Designing a nanobody against an ArsR family transcriptional regulator

The starting design is a nanobody (VHH) modelled with its CDR2 and CDR3 loops against the strands and neighbouring loops of its target, an ArsR family transcriptional regulator from Bacteria candidate phyla.

Target sequence: MLNEVKQLMQSNPHCKVLLNAILGTPYIERQALVKKVGLPAENFEALLKSLEERLIVLELASQAEHSVESRVPKKIYVINPEMEQDIRGILGKS

Starting nanobody: DVQLVESGGGLVQPGGSLRLSCAASESIISKYDMAWYRQGPGEQRELVAVILSNGPKYYADSVKGRFTISRDNAKNMVYLLMSNLRPEDTAVYYCNRFFREPWGQGTQVTVSS

The two are predicted to dock like this:
């Protein structure tokens, strides 16, 4: 929903930062996204959840594999491919 | 243009398994992140799994633990191994480069008792 994204960007100045971070680094892991955006934890979680609920941002996870290092699934984020061009248009050409 | 041809679909009982295959017309499988998508009746196309060009694999929660994406660069093939299939997995399955069009014809998977 294009208008909902515009309204969210107006009400939360960090929305543009979060969307640009994911667009600039597709499949960004959660920890890297947190570091790149630099928001307090509460603000980050609320914003990310809001974008996921609107299907603007999609979360994917690794499976537990044979290796011990993959025992905890890694989460990565992408912009919904069906909305990517519209999101890029709203964000403008930086 | 690169052509992607999906195959391996069919009718299977719940709890069954299928392996889908994706053949590319060019040597793109090793260069790009590849993904499987699916579209059920009257639904929007859903991202199911992605395999990055450098190896990592990621899955939607709806298929995690049941589906495995894999790649054979020598054969220029991508696979989706589906196990413990459920009726809600019924869909046309598509293979593509992540974030890219056009779409192929897809391959129909029907899970029904």
């Amino acid at each position: 929903m294009l208008n909902e994204v515009k309204q969210l960007m107006q009400s939360n100045p960090h929305c543009k930062v979060l969307l640009n971070a994911i667009l600039g680094t597709p499949y960004i892991e959660r920890q890297a996204l947190v570091k790149k955006v630099g928001l307090p934890a509460e603000n980050f979680e609320a914003l990310l959840k809001s974008l996921e609920e609107r299907l603007i941002v999609l979360e994917l996870a690794s499976q537990a594999e044979h290796s011990v290092e993959s025992r905890v699934p890694k989460k990565i984020y992408v912009i919904n491919p069906e909305m990517e061009q519209d999101i890029r248009g709203i964000l403008g050409k930086s | 243009d690169v052509q992607l041809v999906e195959s391996g679909g069919g009718l299977v009982q719940p709890g069954g398994s299928l392996r889908l295959s994706c053949a590319a017309s060019e040597s793109i499988i090793s260069k790009y992140d590849m993904a499987w998508y699916r579209q059920g009746p009257g639904e929007q196309r859903e991202l199911v799994a992605v395999i990055l060009s450098n190896g990592p694999k990621y899955y939607a929660d709806s298929v995690k633990g049941r589906f495995t994406i894999s790649r054979d660069n020598a054969k220029n093939m991508v696979y989706l191994l589906m196990s413990n299939l459920r009726p809600e997995d019924t869909a046309v399955y598509y293979c593509n480069r992540f974030f890219r069009e056009p779409w192929g014809q897809g391959t129909q998977v029907t899970v029904s008792s």

Numbering runs sequentially along each chain and follows no antibody scheme. Binder residues Asp33, Val50, Leu52 and Phe98 gather around the target's loop residue Tyr27. Binder Tyr58 lies across target Leu60, Ala61, Ser62, Lys74 and Ile76, while binder Tyr59 forms a backbone hydrogen bond with target Ala61. In CDR3, Phe99 rests against target Pro26, Val78 and Glu84. All structures and outcomes here are computed predictions, and none has been measured.

1. What happens with phenylalanine in place of Leu52 and glutamine in place of Tyr58, both in CDR2? Result: The pair is expected to reduce affinity. Leu52 touches target Tyr27 and Tyr58 covers the target strand around Leu60, but the variant cannot be placed reliably. Crowding at position 52 or loss of the ring at 58 could be responsible. The starting sequence remains the working design.

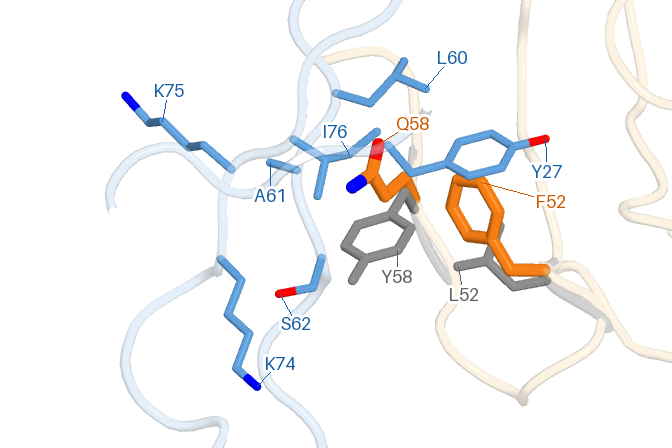
Phenylalanine in place of Leu52 and glutamine in place of Tyr58 are overlaid on the earlier pose, with old side chains gray, new ones orange and target residues, including Tyr27, Leu60 and Ile76, blue. Each close-up shows one of several predicted models, with close polar atoms joined by dashes; a bond that most other predictions lack is treated as absent in the text.

2. How does the design fare with aspartate in place of Asn54 in CDR2? Result: Predicted affinity is essentially unchanged. Neither residue makes a lasting contact with the target, so the added negative charge probably has little to attract or repel. The replacement is not kept.

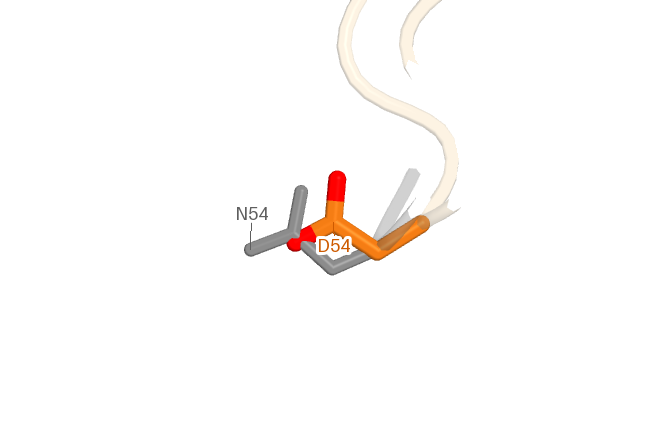
Aspartate is shown in place of Asn54, with no target residue near enough to draw.

3. What is the effect of lysine in place of the binder's Tyr58? Result: The modelled interaction gets weaker, and tyrosine stays. Its ring spreads over target Leu60, Ala61, Ser62 and Ile76, whereas the lysine variant has no dependable binding position. A flexible, charged chain is probably a poor substitute for a flat ring on this largely nonpolar patch.

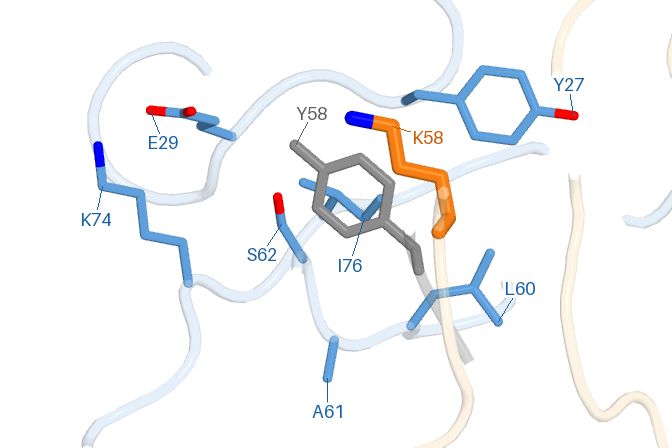
Lysine in place of Tyr58 appears with target Leu60, Ala61, Ser62, Lys74 and Ile76.

4. What follows from arginine in place of Tyr58 in CDR2 and leucine in place of Phe98 in CDR3? Result: This variant is inferior by the score and is set aside. It gives up one ring on the target's Leu60 patch and another against target Tyr27 and Val78, and its own contacts are uncertain. Lost aromatic packing is a plausible cause, though the step does not separate the two replacements.

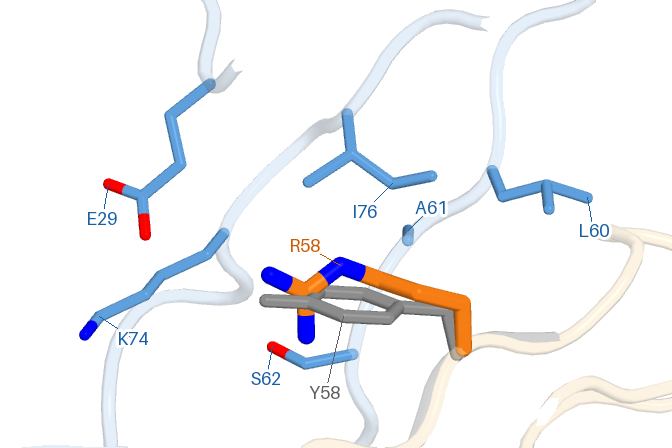
Arginine in place of Tyr58 is overlaid on the earlier pose beside target Glu29, Leu60, Lys74 and Ile76.

5. What does phenylalanine in place of Val50 in CDR2 do? Result: It is expected to reduce affinity, so valine is retained. Val50 is one of several side chains meeting target Tyr27, and the variant settles into no convincing arrangement. The shared space may be too tight for a much larger group.

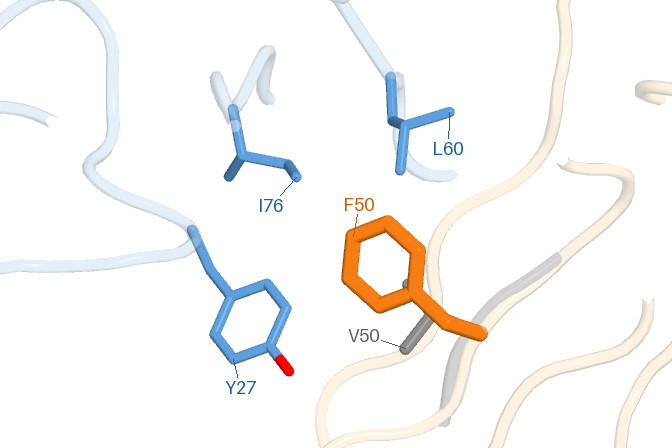
Phenylalanine in place of Val50 is laid onto the earlier pose near target Tyr27, Leu60 and Ile76.

6. How does the binder respond to asparagine in place of Tyr59 in CDR2 and tyrosine in place of Phe99 in CDR3? Result: The modelled interaction stays about as strong, and the pair is not adopted. Asn59 keeps the backbone bond to target Ala61 but loses the packing against Gln63. Tyr99 leaves target Pro26 and Val78 for Pro81 while still touching Glu84. Elsewhere, binder Lys57 gains a backbone bond and packing with target Gln63, and binder Phe98 reaches Pro81. The gains and losses may cancel.

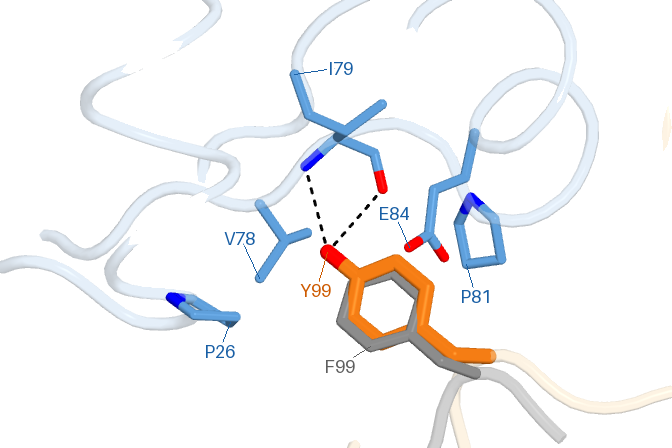
Tyrosine in place of Phe99 is shown among target Pro26, Val78, Ile79, Pro81 and Glu84.

7. What comes of leucine in place of the binder's Tyr59, together with tyrosine in place of Phe99? Result: The combination is expected to enhance affinity and becomes the working design. Leu59 preserves both the backbone bond to target Ala61 and the packing against Gln63. Tyr99 again trades target Pro26 and Val78 for Pro81, keeps Glu84, and now hydrogen bonds to the backbone of Ile79. Binder Lys57 gains a backbone bond and packing with Gln63, while framework Phe67 loses its bond there and binder Lys64 comes near the like-charged target Lys75. Comparison with step 6 favors leucine over asparagine, but the tyrosine's own contribution is not isolated.

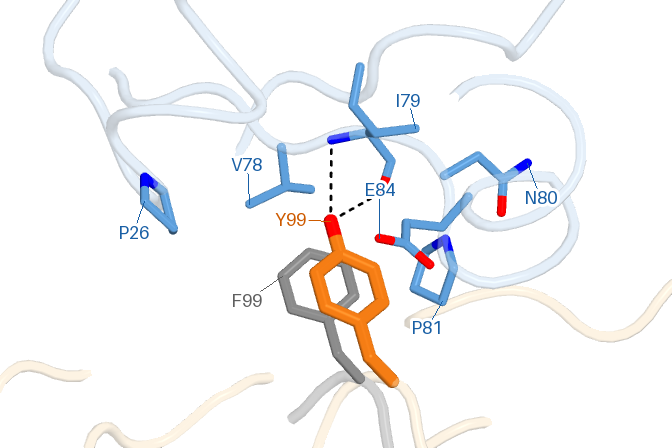
Tyrosine in place of Phe99 appears with target Pro26, Val78, Ile79, Asn80, Pro81 and Glu84.

8. What happens with glycine in place of Asp33 in CDR1? Result: The modelled interaction gets much weaker, and aspartate stays. Asp33 both touches and hydrogen bonds to target Tyr27. Glycine has no side chain to do either, and the variant's placement is unclear. Losing that polar partner, perhaps along with added loop flexibility, is the likely cause.

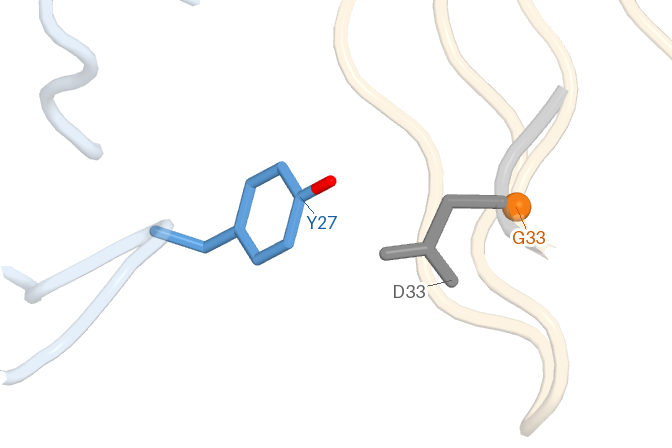
Glycine in place of Asp33 is overlaid on the earlier pose next to target Tyr27.

9. How does tryptophan in place of Leu59 in CDR2 compare? Result: It is far inferior by the score and is dropped. Leu59 holds a backbone bond to target Ala61 and leans on Gln63, but no trustworthy complex emerges with tryptophan. Its bulky double ring may disturb the close pairing of the two backbones.

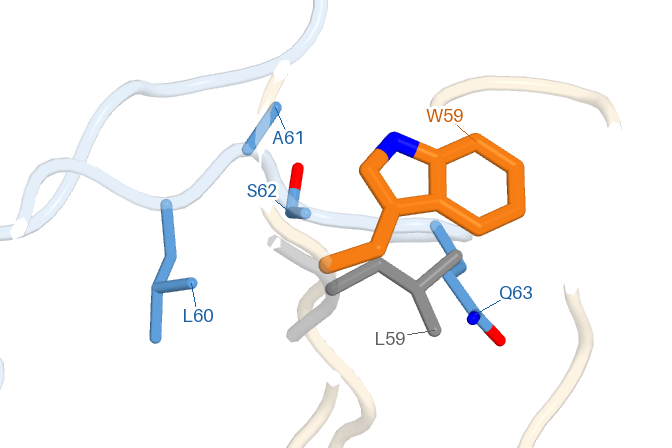
Tryptophan in place of Leu59 is shown beside target Leu60, Ala61, Ser62 and Gln63.

10. What does phenylalanine in place of the binder's Leu52 do on its own? Result: A large reduction in affinity is expected, so leucine remains. Leu52 sits against target Tyr27, while the variant has no well-defined fit. As at position 50, a rigid ring may crowd a space suited to an aliphatic side chain. This replacement could therefore have contributed to the outcome of step 1.

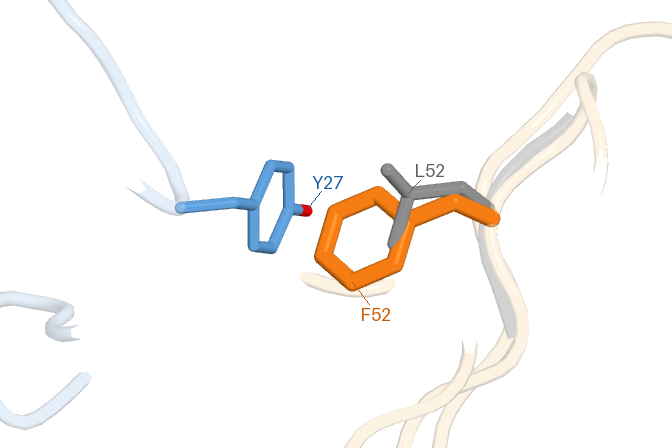
Phenylalanine in place of Leu52 is laid onto the earlier pose by target Tyr27.

11. What is the effect of histidine in place of Tyr58 in CDR2? Result: The modelled interaction gets far weaker, and the working design keeps tyrosine. Tyr58 here covers target Leu60, Ala61, Ser62 and Ile76, and the contacts of histidine cannot be assigned reliably. Being aromatic seems insufficient, perhaps because a smaller, more polar ring covers this patch poorly.

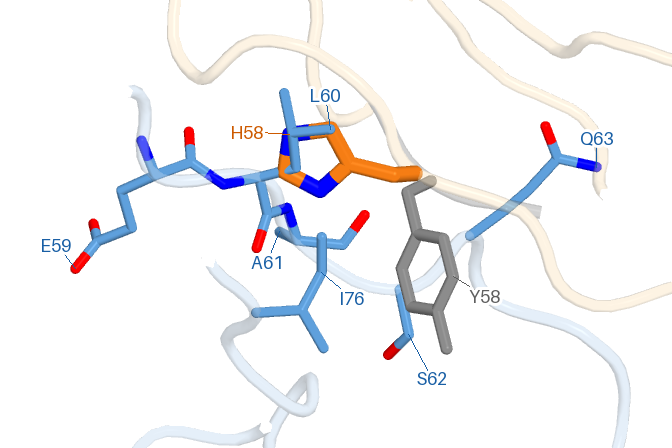
Histidine in place of Tyr58 is overlaid on the earlier pose with target Leu60, Ala61, Ser62 and Ile76.

12. What follows from histidine in place of Lys57 in CDR2 and phenylalanine in place of Tyr99 in CDR3? Result: The pair is expected to reduce affinity greatly and is discarded. Lys57 pairs its backbone with target Gln63, and Tyr99 bonds to the backbone of target Ile79. The variant's geometry is unresolved. Removing the tyrosine hydroxyl plausibly costs the Ile79 bond, but the histidine may also fit badly.

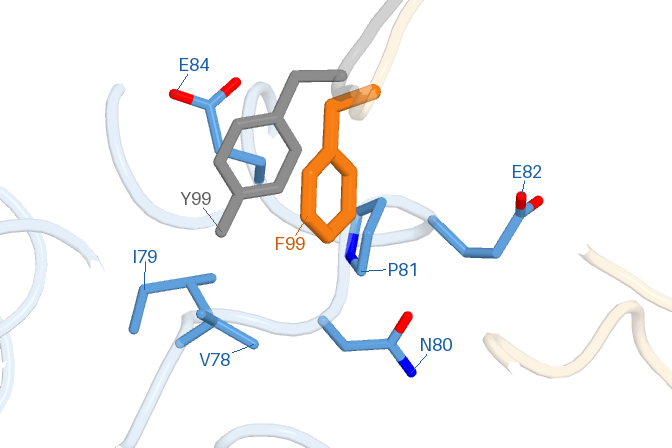
Phenylalanine in place of Tyr99 is laid onto the earlier pose near target Ile79, Pro81 and Glu84.

13. How does the binder fare with glutamate in place of Asp33 and phenylalanine in place of Leu59? Result: The variant is inferior by the score, and neither replacement is kept. Glu33 still touches target Tyr27 but loses the hydrogen bond, perhaps because its longer chain misplaces the carboxylate. Phe59 retains leucine's contacts with target Ala61 and Gln63, yet binder Lys57 loses its hold on Gln63. Either loss could matter, and moving binder Lys64 away from target Lys75 apparently does not compensate.

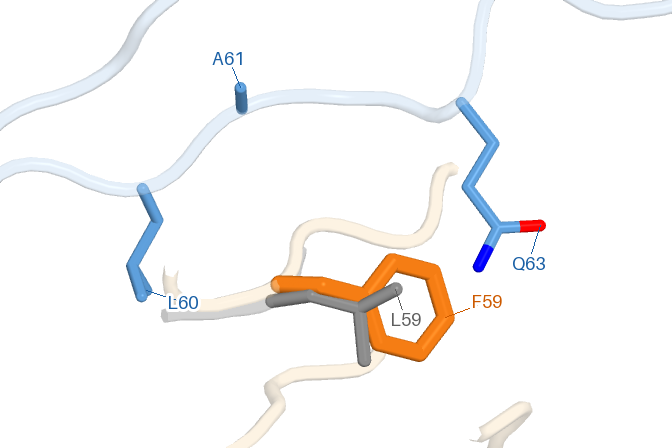
Phenylalanine in place of Leu59 appears beside target Leu60, Ala61 and Gln63.

14. What happens with leucine in place of Tyr58 in CDR2 and tyrosine in place of Phe98 in CDR3? Result: Predicted affinity falls sharply, leaving the working design as it is. Tyr58 covers the target's Leu60 patch and Phe98 nestles among target Tyr27, Val78 and Pro81, but the variant cannot be positioned with confidence. Leucine may cover too little surface, or the new hydroxyl at 98 may be hard to accommodate.

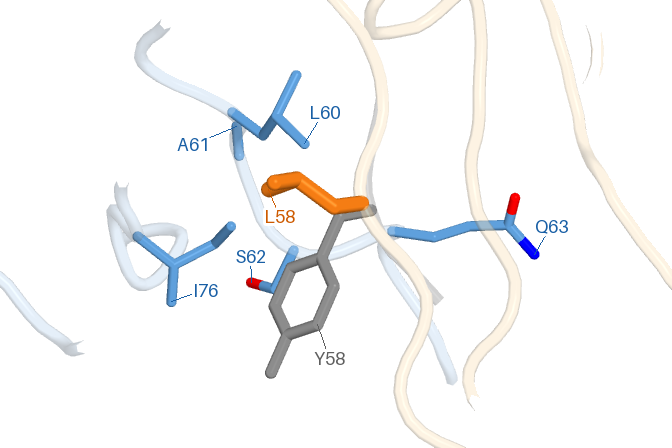
Leucine in place of Tyr58 is overlaid on the earlier pose among target Leu60, Ala61, Ser62 and Ile76.

15. What does glycine in place of Arg100 in CDR3 do? Result: The modelled interaction gets stronger, and Gly100 joins the working design. Neither arginine nor glycine touches the target consistently, so the contacts do not explain the gain. One possibility is that a more flexible backbone helps the neighbouring Phe98 and Tyr99 settle.

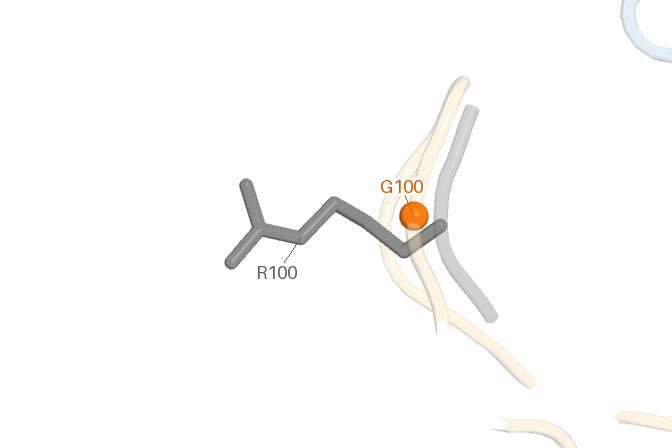
Glycine is shown in place of Arg100, with no target residue close enough to appear.

16. What comes of glutamate in place of Tyr58 and valine in place of Leu59, both in CDR2? Result: By the score the pair is far inferior, and it is not carried forward. The original residues lie along the target from Leu60 to Gln63, whereas the variant finds no clear seat. Glutamate would bring charge onto a largely nonpolar patch, and valine might reach Gln63 less well, but their effects cannot be separated.

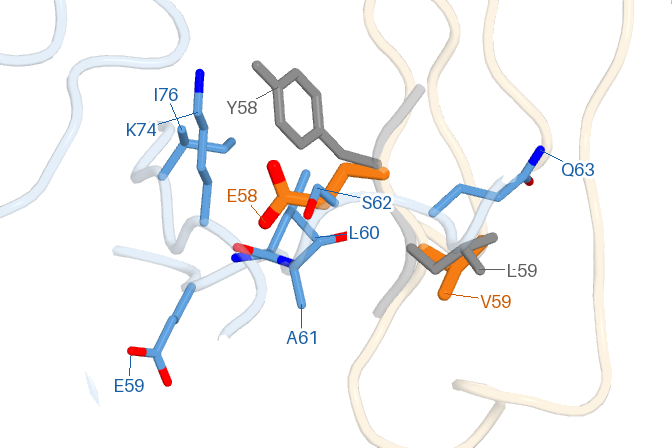
Glutamate in place of Tyr58 and valine in place of Leu59 are laid onto the earlier pose near target Leu60, Ala61, Gln63 and Ile76.

17. How does the binder respond to proline in place of Asp33 and isoleucine in place of Leu59? Result: The modelled interaction gets much weaker, so both are rejected. Asp33 bonds to target Tyr27 and Leu59 to target Ala61, and no reliable picture of the new contacts emerges. Proline lacks the carboxylate and constrains the backbone, which could explain the loss, although isoleucine's different branching may contribute.

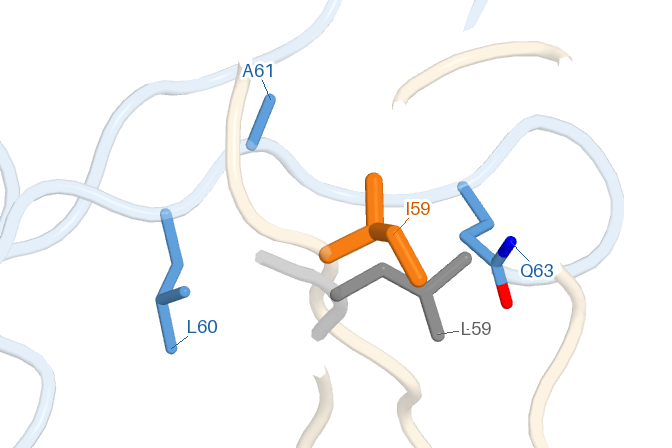
Isoleucine in place of Leu59 is shown with target Leu60, Ala61 and Gln63.

18. What is the effect of alanine in place of Lys57 in CDR2? Result: The variant is superior by the score and becomes the working design. By this stage Lys57 has a salt bridge to target Glu65 as well as its backbone bond and packing with Gln63. Alanine gives up the salt bridge but keeps both Gln63 contacts, and binder Lys64 now touches target Ala61. This suggests that backbone pairing matters more here than charge, and that a small side chain serves it well.

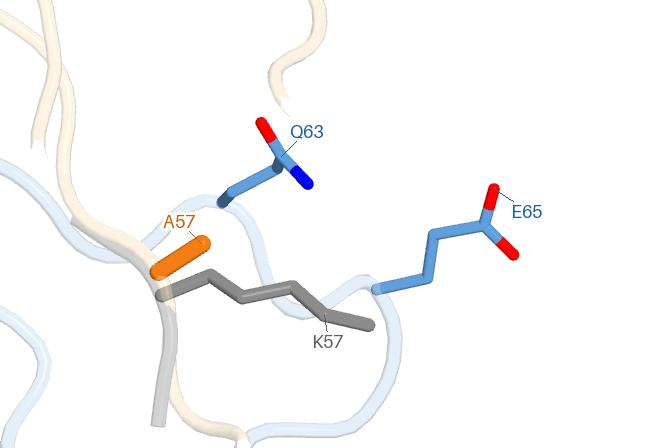
Alanine in place of Lys57 appears beside target Gln63 and Glu65.

The best design overall carries Ala57, Leu59, Tyr99 and Gly100, from steps 7, 15 and 18. It is expected to have much higher affinity than the start, and its interface is predicted with moderate confidence.

Final nanobody: DVQLVESGGGLVQPGGSLRLSCAASESIISKYDMAWYRQGPGEQRELVAVILSNGPAYLADSVKGRFTISRDNAKNMVYLLMSNLRPEDTAVYYCNRFYGEPWGQGTQVTVSS

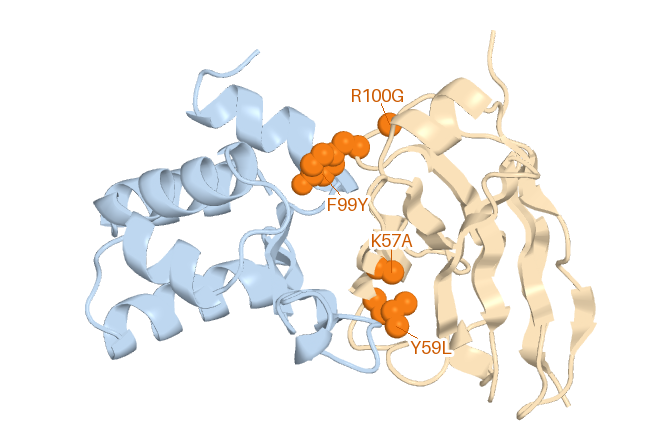
The whole final complex is shown with the target pale blue, the binder pale orange and the side chains that differ from the start as orange spheres.

The predictions favor a binder that engages three neighbouring areas of this target. Around target Tyr27, they favor the short hydrogen-bonding Asp33 and the aliphatic Val50 and Leu52. Along target Leu60 to Gln63, they favor the broad ring of Tyr58, flanked by a small Ala57 and a medium-sized, nonpolar Leu59 whose backbones pair with the target's. Toward target Val78, Ile79 and the helix at Pro81, they favor the aromatic Phe98 and hydrogen-bonding Tyr99, followed by glycine, although positions 98 and 99 are only varied alongside others. The framework adds support in the final model, with Tyr37 and Leu47 against target Pro81 and Arg45 in a salt bridge with target Glu82.

The predictions argue against phenylalanine at binder positions 50 and 52, tryptophan at 59, and lysine or histidine at 58. Every variant lacking Asp33 or Tyr58 is computed to bind more weakly, which makes these the clearest residues to preserve.